The starting design is a 117-residue nanobody (VHH) set against a PRC-barrel domain-containing protein from Alphaproteobacteria. All structures and binding effects here come from computation rather than laboratory measurement.

Target sequence: MRSVREVTGYYVHAKDGNIGHLEEFVVDTDAWVIRYVAIDTVNWWPGKQVIISPTALTGVSWGKRTVDVDLTRDQVQGVPEYRPGQMVDRAYEASYHDYYGYPYYWK

Starting nanobody, numbered sequentially rather than by an antibody scheme: QVQLVESGGGLVQSGDSLRLSCTASGRISSTYDMGWYRQAPGKRRELVADILLFGLIVYADSVKGRFTISRDNTKDTVYLQMNSLKPEDTAVYYCNARNSLTGESYWGKGTQVTVSS

Predicted complex (target, then binder):
């Protein structure tokens, strides 16, 4: 896994409001896929960096630079604690996928 | 069913440029990464450049600064501009489209790039 900081200009919309913009990407360098995106929550949840699996995506608009996710703000806040700059290891990934009921992509 | 068609390969001299293109014949959704891999004789297929979800671009270290990848989503086409070509860039270049969520993958037939010294 490698964290890549990139300002893409994408804004992220939860079901009940904006949750910020894409700031960092957790890339699987064996499979060359994005496993998680990190979001700058701006004023919505100060001092927190939120990560979201692309499994939650319901829509991506390249023209509008928007991403819709099938989560509420409360669901995003309930995720296992993630600290800015934390390495995403398998233990954290398992907790994350268990919380949302997502299948493990590594099995 | 998606078919990928590469073009732009050929024989060039060291220091020359080439531009590869790859067009998908079927509709590619926004969740597909598109990129280029290459394979030289006796070597494993390796990443050259990839445009991931959200437009994130990654390059192999050996081509960074010389190659530029771009994508035209209105035509489902990806391009690879190859500048300052070297003999070690000689390989068959394959276009790839891979669904980021499912892992479903399509490969082109490849286009030969040969760089003579």
């Amino acid at each position: 896994m490698r964290s890549v900081r990139e300002v893409t200009g994408y804004y992220v919309h939860a079901k009940d409001g904006n949750i910020g913009h894409l700031e960092e990407f957790v890339v699987d360098t064996d499979a060359w896929v994005i496993r998680y995106v990190a979001i700058d929550t701006v004023n919505w949840w100060p001092g927190k960096q939120v990560i979201i699996s692309p499994t939650a995506l319901t829509g991506v608009s390249w023209g509008k630079r928007t991403v819709d996710v099938d989560l509420t703000r409360d669901q995003v806040q309930g995720v296992p604690e993630y600290r800015p700059g934390q390495m995403v290891d398998r233990a954290y990934e398992a907790s994350y996928h268990d919380y949302y009921g997502y299948p493990y992509y590594w099995k | 069913q998606v078919q990928l068609v590469e073009s732009g390969g050929g024989l060039v001299q060291s220091g020359d440029s080439l531009r590869l293109s790859c067009t998908a014949s079927g509709r590619i959704s926004s969740t597909y990464d598109m990129g280029w891999y290459r394979q030289a004789p006796g070597k494993r297929r390796e990443l050259v450049a990839d445009i991931l979800l959200f437009g994130l671009i990654v390059y192999a270290d050996s081509v960074k600064g010389r190659f530029t990848i771009s994508r035209d989503n209105t035509k489902d086409t990806v391009y690879l501009q190859m500048n300052s070509l070297k003999p070690e860039d000689t390989a068959v270049y394959y276009c790839n489209a891979r669904n980021s969520l499912t892992g479903e993958s399509y490969w082109g037939k490849g286009t030969q790039v040969t760089v003579s010294s």

CDR2 makes most of the contact. Its F54 sits among target Y10, L22, F25, I34, V37, L57 and V67, while binder L52 and L56 share target I34. Binder L47 and V58 meet target W32, S30 and N73 meet target W62, L53 and L101 meet target P54, and R98 meets target V33. Each variant is compared with the parent sequence, the best design up to that point.

For the binder carrying S30→R and G103→L, predicted association is favored over the parent sequence. In CDR1, arginine keeps serine's contact with target W62. In CDR3, leucine reaches target V33, where glycine had no steady contact. The added nonpolar contact may help, though the substitutions are not separated. Both carry forward.

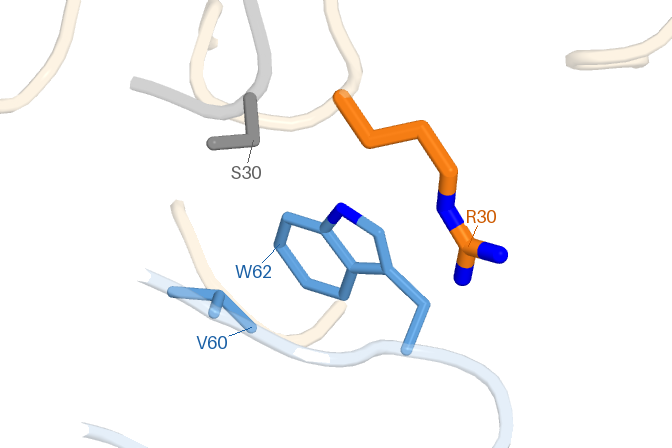
S30→R beside target V60 and W62, with the old side chain gray, the new one orange and target residues blue. These views use one predicted model apiece and draw its polar contacts as dashes; only those that persist from model to model count as bonds in the text.

With T31→L and D33→N in CDR1, the binder is predicted to grip the target far better. Position 31 trades a faint touch on target W62 for one on target L57. D33 had no steady partner, whereas asparagine, whose amide can donate a hydrogen bond, bonds to the backbone of target W32. Binder R98 exchanges its contact with target V33 for a hydrogen bond to the target A31 backbone, and binder L53 and N73 pick up target P54 and W62, respectively. The backbone bonds plausibly drive the gain, and both substitutions are kept.

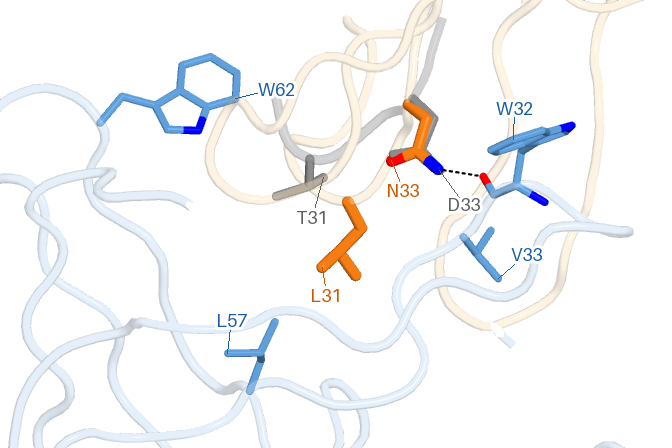
D33→N and T31→L with target W32, V33, L57 and W62.

The L53→R variant is modelled as a far worse binder than the parent sequence. The CDR2 leucine rests against target P54, and with arginine no reliable bound arrangement emerges. A long, charged side chain probably suits this nonpolar spot poorly.

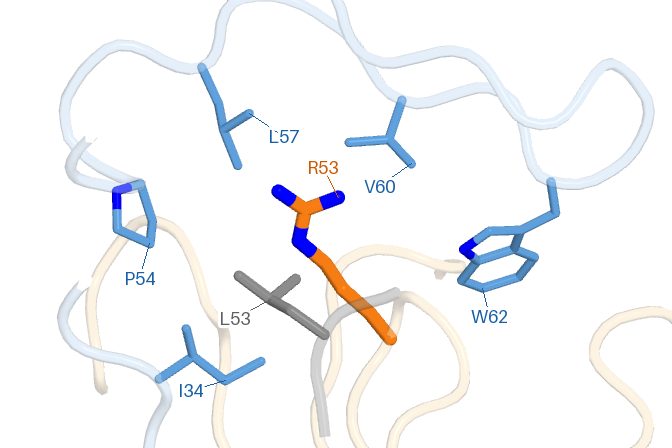
L53→R laid onto the parent's pose, with target I34, P54, L57 and W62.

Predicted affinity following L52→H and F54→Y turns out far lower, and the binder cannot be placed with confidence. Both substitutions put polar groups into nonpolar contacts, L52's with target V27 and I34 and F54's with the cluster around target F25. Either could be responsible.

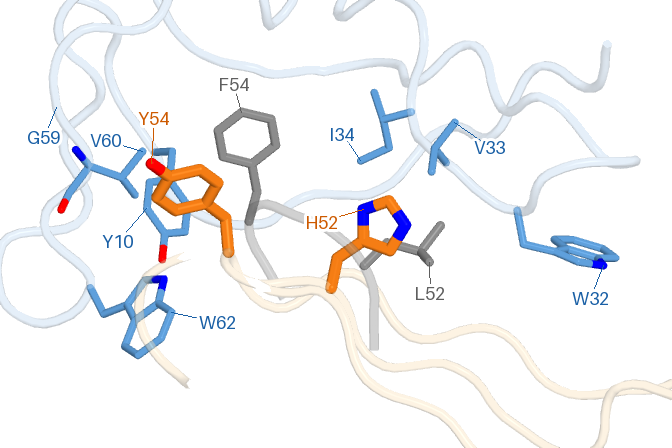
F54→Y and L52→H laid onto the parent's pose, with target Y10, W32, I34 and W62.

Following L53→E, the complex shows severely impaired binding in the model. Leucine's contact with target P54 gives way to an uncertain placement. Since both charges fare badly, the position seems to need nonpolar character.

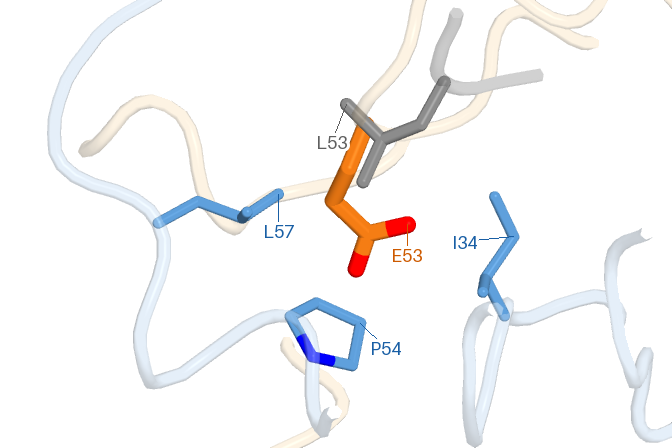
L53→E with target I34, P54 and L57.

For the binder carrying R30→P and F54→G, computed association is strongly disfavored, with no dependable bound position. Glycine removes the ring that fills the target's hydrophobic cluster, while proline replaces the arginine lying against target W62 and constrains CDR1. The missing ring is a likely cause, but is not isolated.

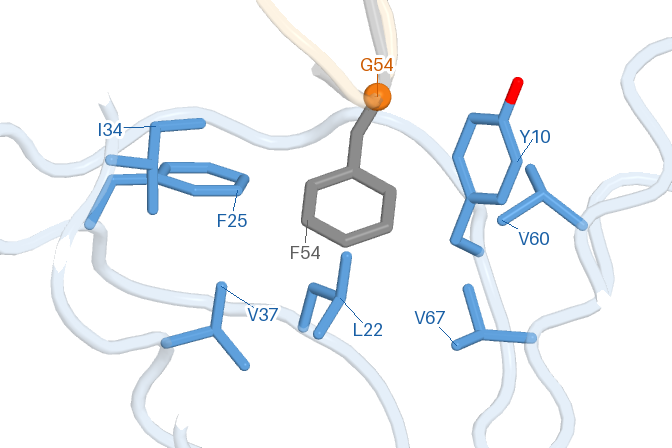
F54→G laid onto the parent's pose, with target Y10, L22, F25, I34 and V67.

With L101→D in CDR3, the binder is expected to grip the target worse. Leucine lies against target P54, whereas aspartate contacts target T55 and hydrogen-bonds to it. That bond apparently does not repay the lost nonpolar contact and the cost of drawing a charge out of water.

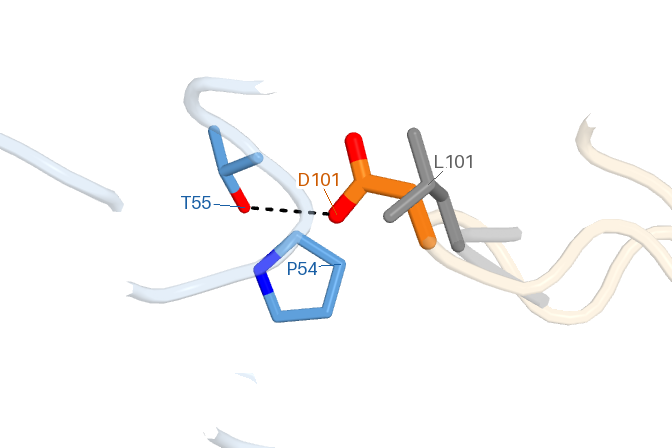
L101→D with target P54 and T55.

The variant with D50→I and L101→T is predicted to be about as good a binder as the parent sequence. Position 50 in CDR2 only grazes target W32 either way, and threonine retains the contact with target P54, suggesting that a smaller uncharged residue can serve there. Binder L31 and L53 gain target W62, and binder L56 gains target V4. Meanwhile L53 leaves target P54, and F54 loses target V37 and L57. Neither substitution is kept.

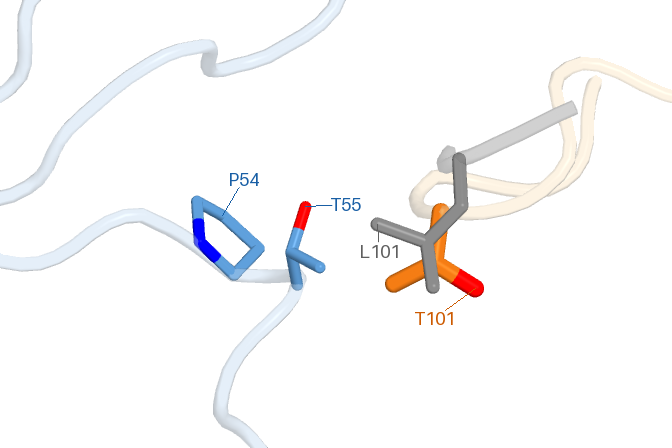
L101→T with target P54 and T55.

Computed affinity following F54→Y alone turns out far lower, with no trustworthy placement. Tyrosine adds only a hydroxyl, which the largely nonpolar site around target L22, F25 and V67 may have no room or partner for. This could account for the earlier result with L52→H, leaving the histidine's own effect unknown.

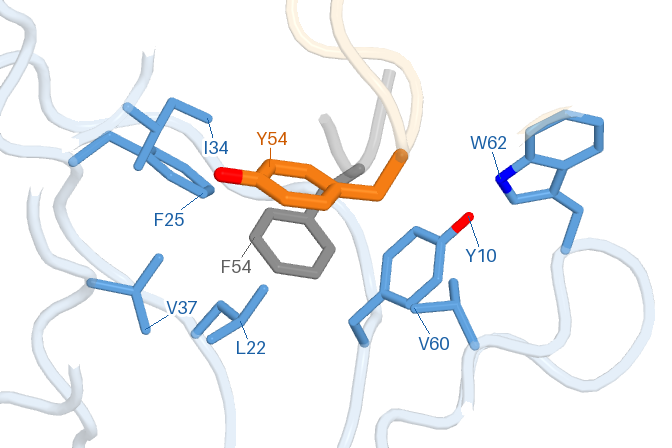
F54→Y laid onto the parent's pose, with target Y10, L22, F25, I34 and V37.

Following R30→I and L103→G, predicted binding is greatly impaired. Isoleucine still meets target W62, but glycine gives up leucine's contacts with target A31 and V33. This points toward the value of L103, although arginine may also offer the tryptophan ring a cation–π interaction that isoleucine cannot.

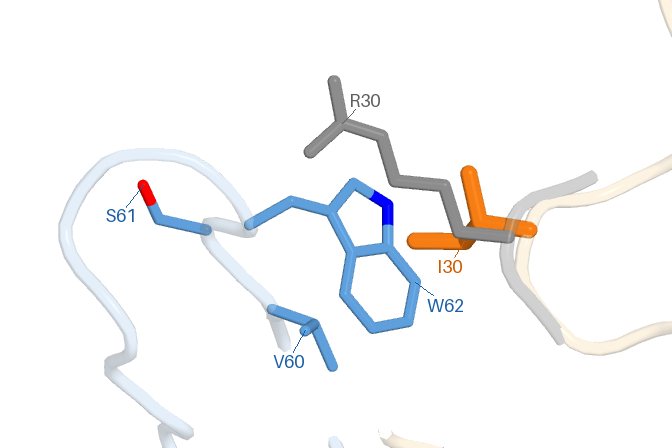
R30→I with target V60, S61 and W62.

For the binder carrying L56→W in CDR2, modelled association is heavily disfavored. Leucine touches target E6, F25 and I34. Tryptophan keeps E6 and F25 and reaches target V4 and V27, but loses I34, while binder L52 loses V27. The large ring seems to crowd its neighbor and spoil the fit.

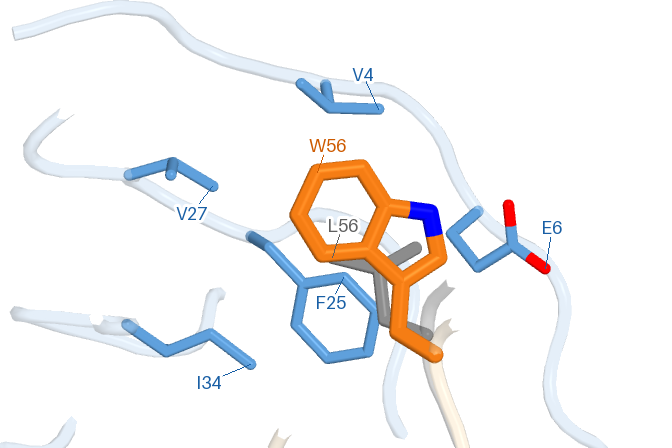
L56→W with target V4, E6, F25, V27 and I34.

With F54→V and L101→I, the binder is predicted to grip far worse, and its position becomes uncertain. Isoleucine is a modest change for the residue facing target P54. Valine is probably too short to fill the cluster around target F25, making it the likelier cause.

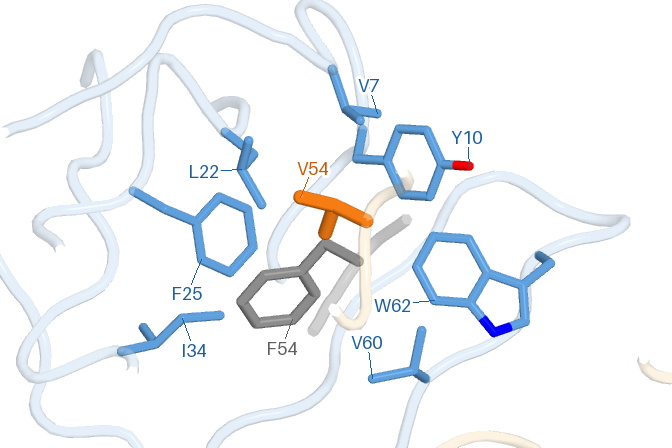
F54→V with target Y10, L22, F25 and I34.

The S105→D variant is computed to be a better binder than the parent sequence. Neither residue at this CDR3 position contacts the target steadily. Elsewhere, binder L31 and L53 gain target W62 and R98 regains target V33, while L53 leaves target P54 and F54 loses target V37 and L57. Similar shifts brought no benefit with D50→I and L101→T, so the contacts do not readily explain the gain. D105 joins the parent sequence.

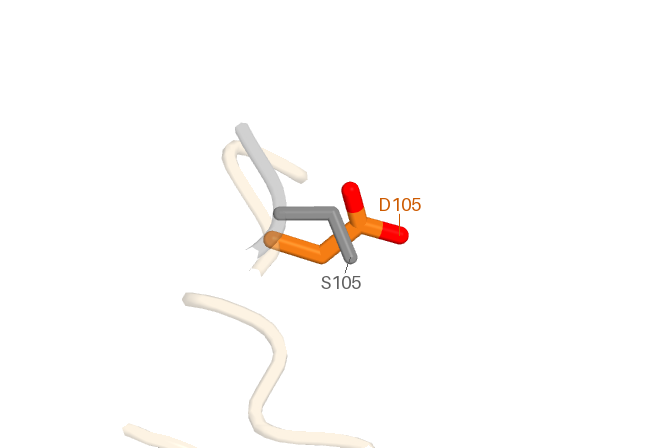
S105→D, with no target residue close enough to be drawn.

Expected affinity following R98→A in CDR3 turns out far lower. Arginine hydrogen-bonds to the target A31 backbone and lies against target V33. Alanine does neither, presumably lacking both the reach and the donor group.

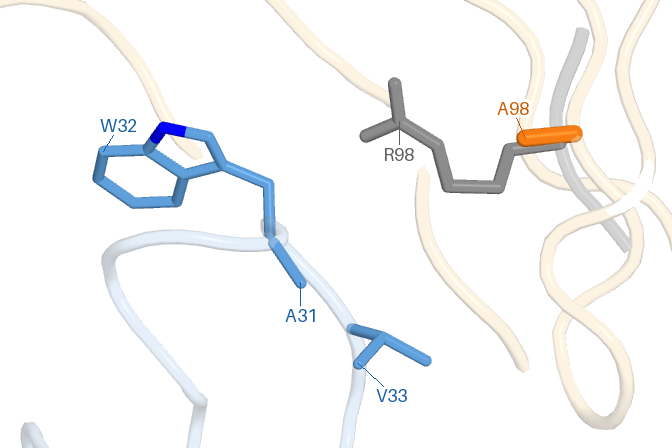
R98→A with target A31, W32 and V33.

Following Y59→I and R98→K, predicted binding is essentially unchanged. Isoleucine loses only the CDR2 tyrosine's light touch on target R2. Lysine preserves both the bond to target A31 and the contact with target V33, so a long, positively charged donor appears sufficient. The parent sequence stays.

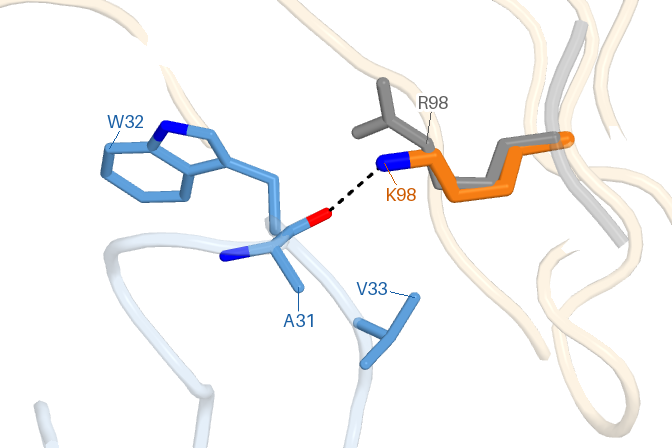
R98→K with target A31, W32 and V33.

For the binder carrying F54→L and L101→T, predicted association is strongly disfavored. L54 keeps target F25 and V67 and adds V60, but loses Y10 and L22. T101 only brushes target T55, where leucine met target P54. Binder L31 and L53 leave target W62, while L53 gains target P54 and L103 gains target A31. Because T101 was tolerated in another combination, the loss of phenylalanine is the stronger suspect.

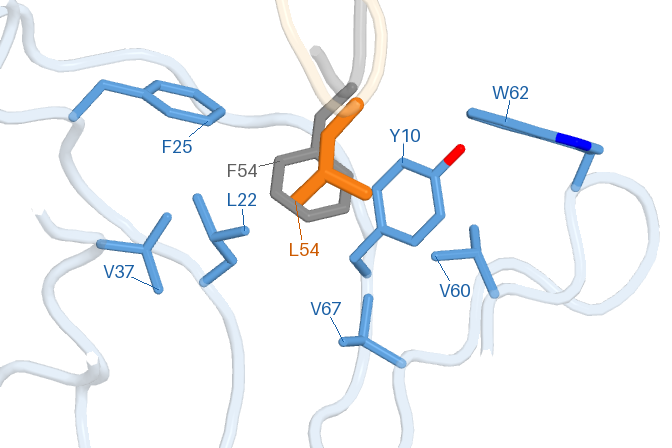
F54→L with target Y10, L22, F25, V60 and V67.

The best design overall combines S30→R, T31→L, D33→N, G103→L and S105→D. It is predicted to bind far better than the start, with a confidently modelled interface.

Its sequence: QVQLVESGGGLVQSGDSLRLSCTASGRISRLYNMGWYRQAPGKRRELVADILLFGLIVYADSVKGRFTISRDNTKDTVYLQMNSLKPEDTAVYYCNARNSLTLEDYWGKGTQVTVSS

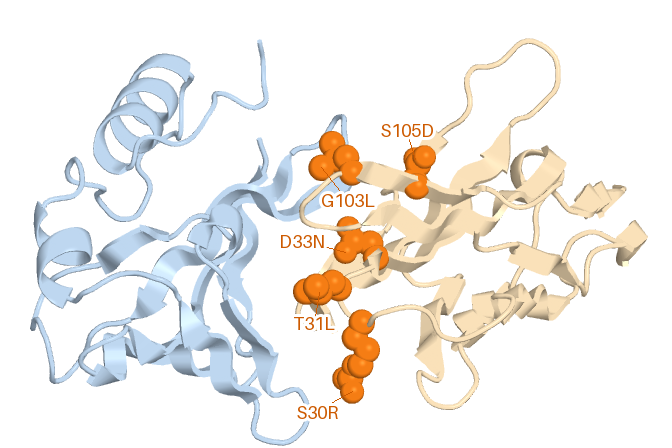
The whole final complex, with the target pale blue, the binder pale orange and side chains that differ from the start as orange spheres.

The predictions favor a hydrophobic CDR2 centered on F54, set among target Y10, L22, F25 and V67. Every variant replacing it, whether with tyrosine or a smaller residue, fares far worse. The leucines at binder 52, 53 and 56 are best retained, avoiding charge at 53 and tryptophan's bulk at 56.

Around this core, the models favor hydrogen bonds to the target backbone, from binder N33 to W32 and from arginine or lysine at binder 98 to A31. The favored design also sets R30 and L31 against target W62, L103 against target V33, and Y37, L47 and V58 against target W32. Binder 101 does best uncharged and in touch with target P54, while aspartate at 105 helps without direct contact. Shortening 98 to alanine is disfavored, and glycine at 103 probably is too.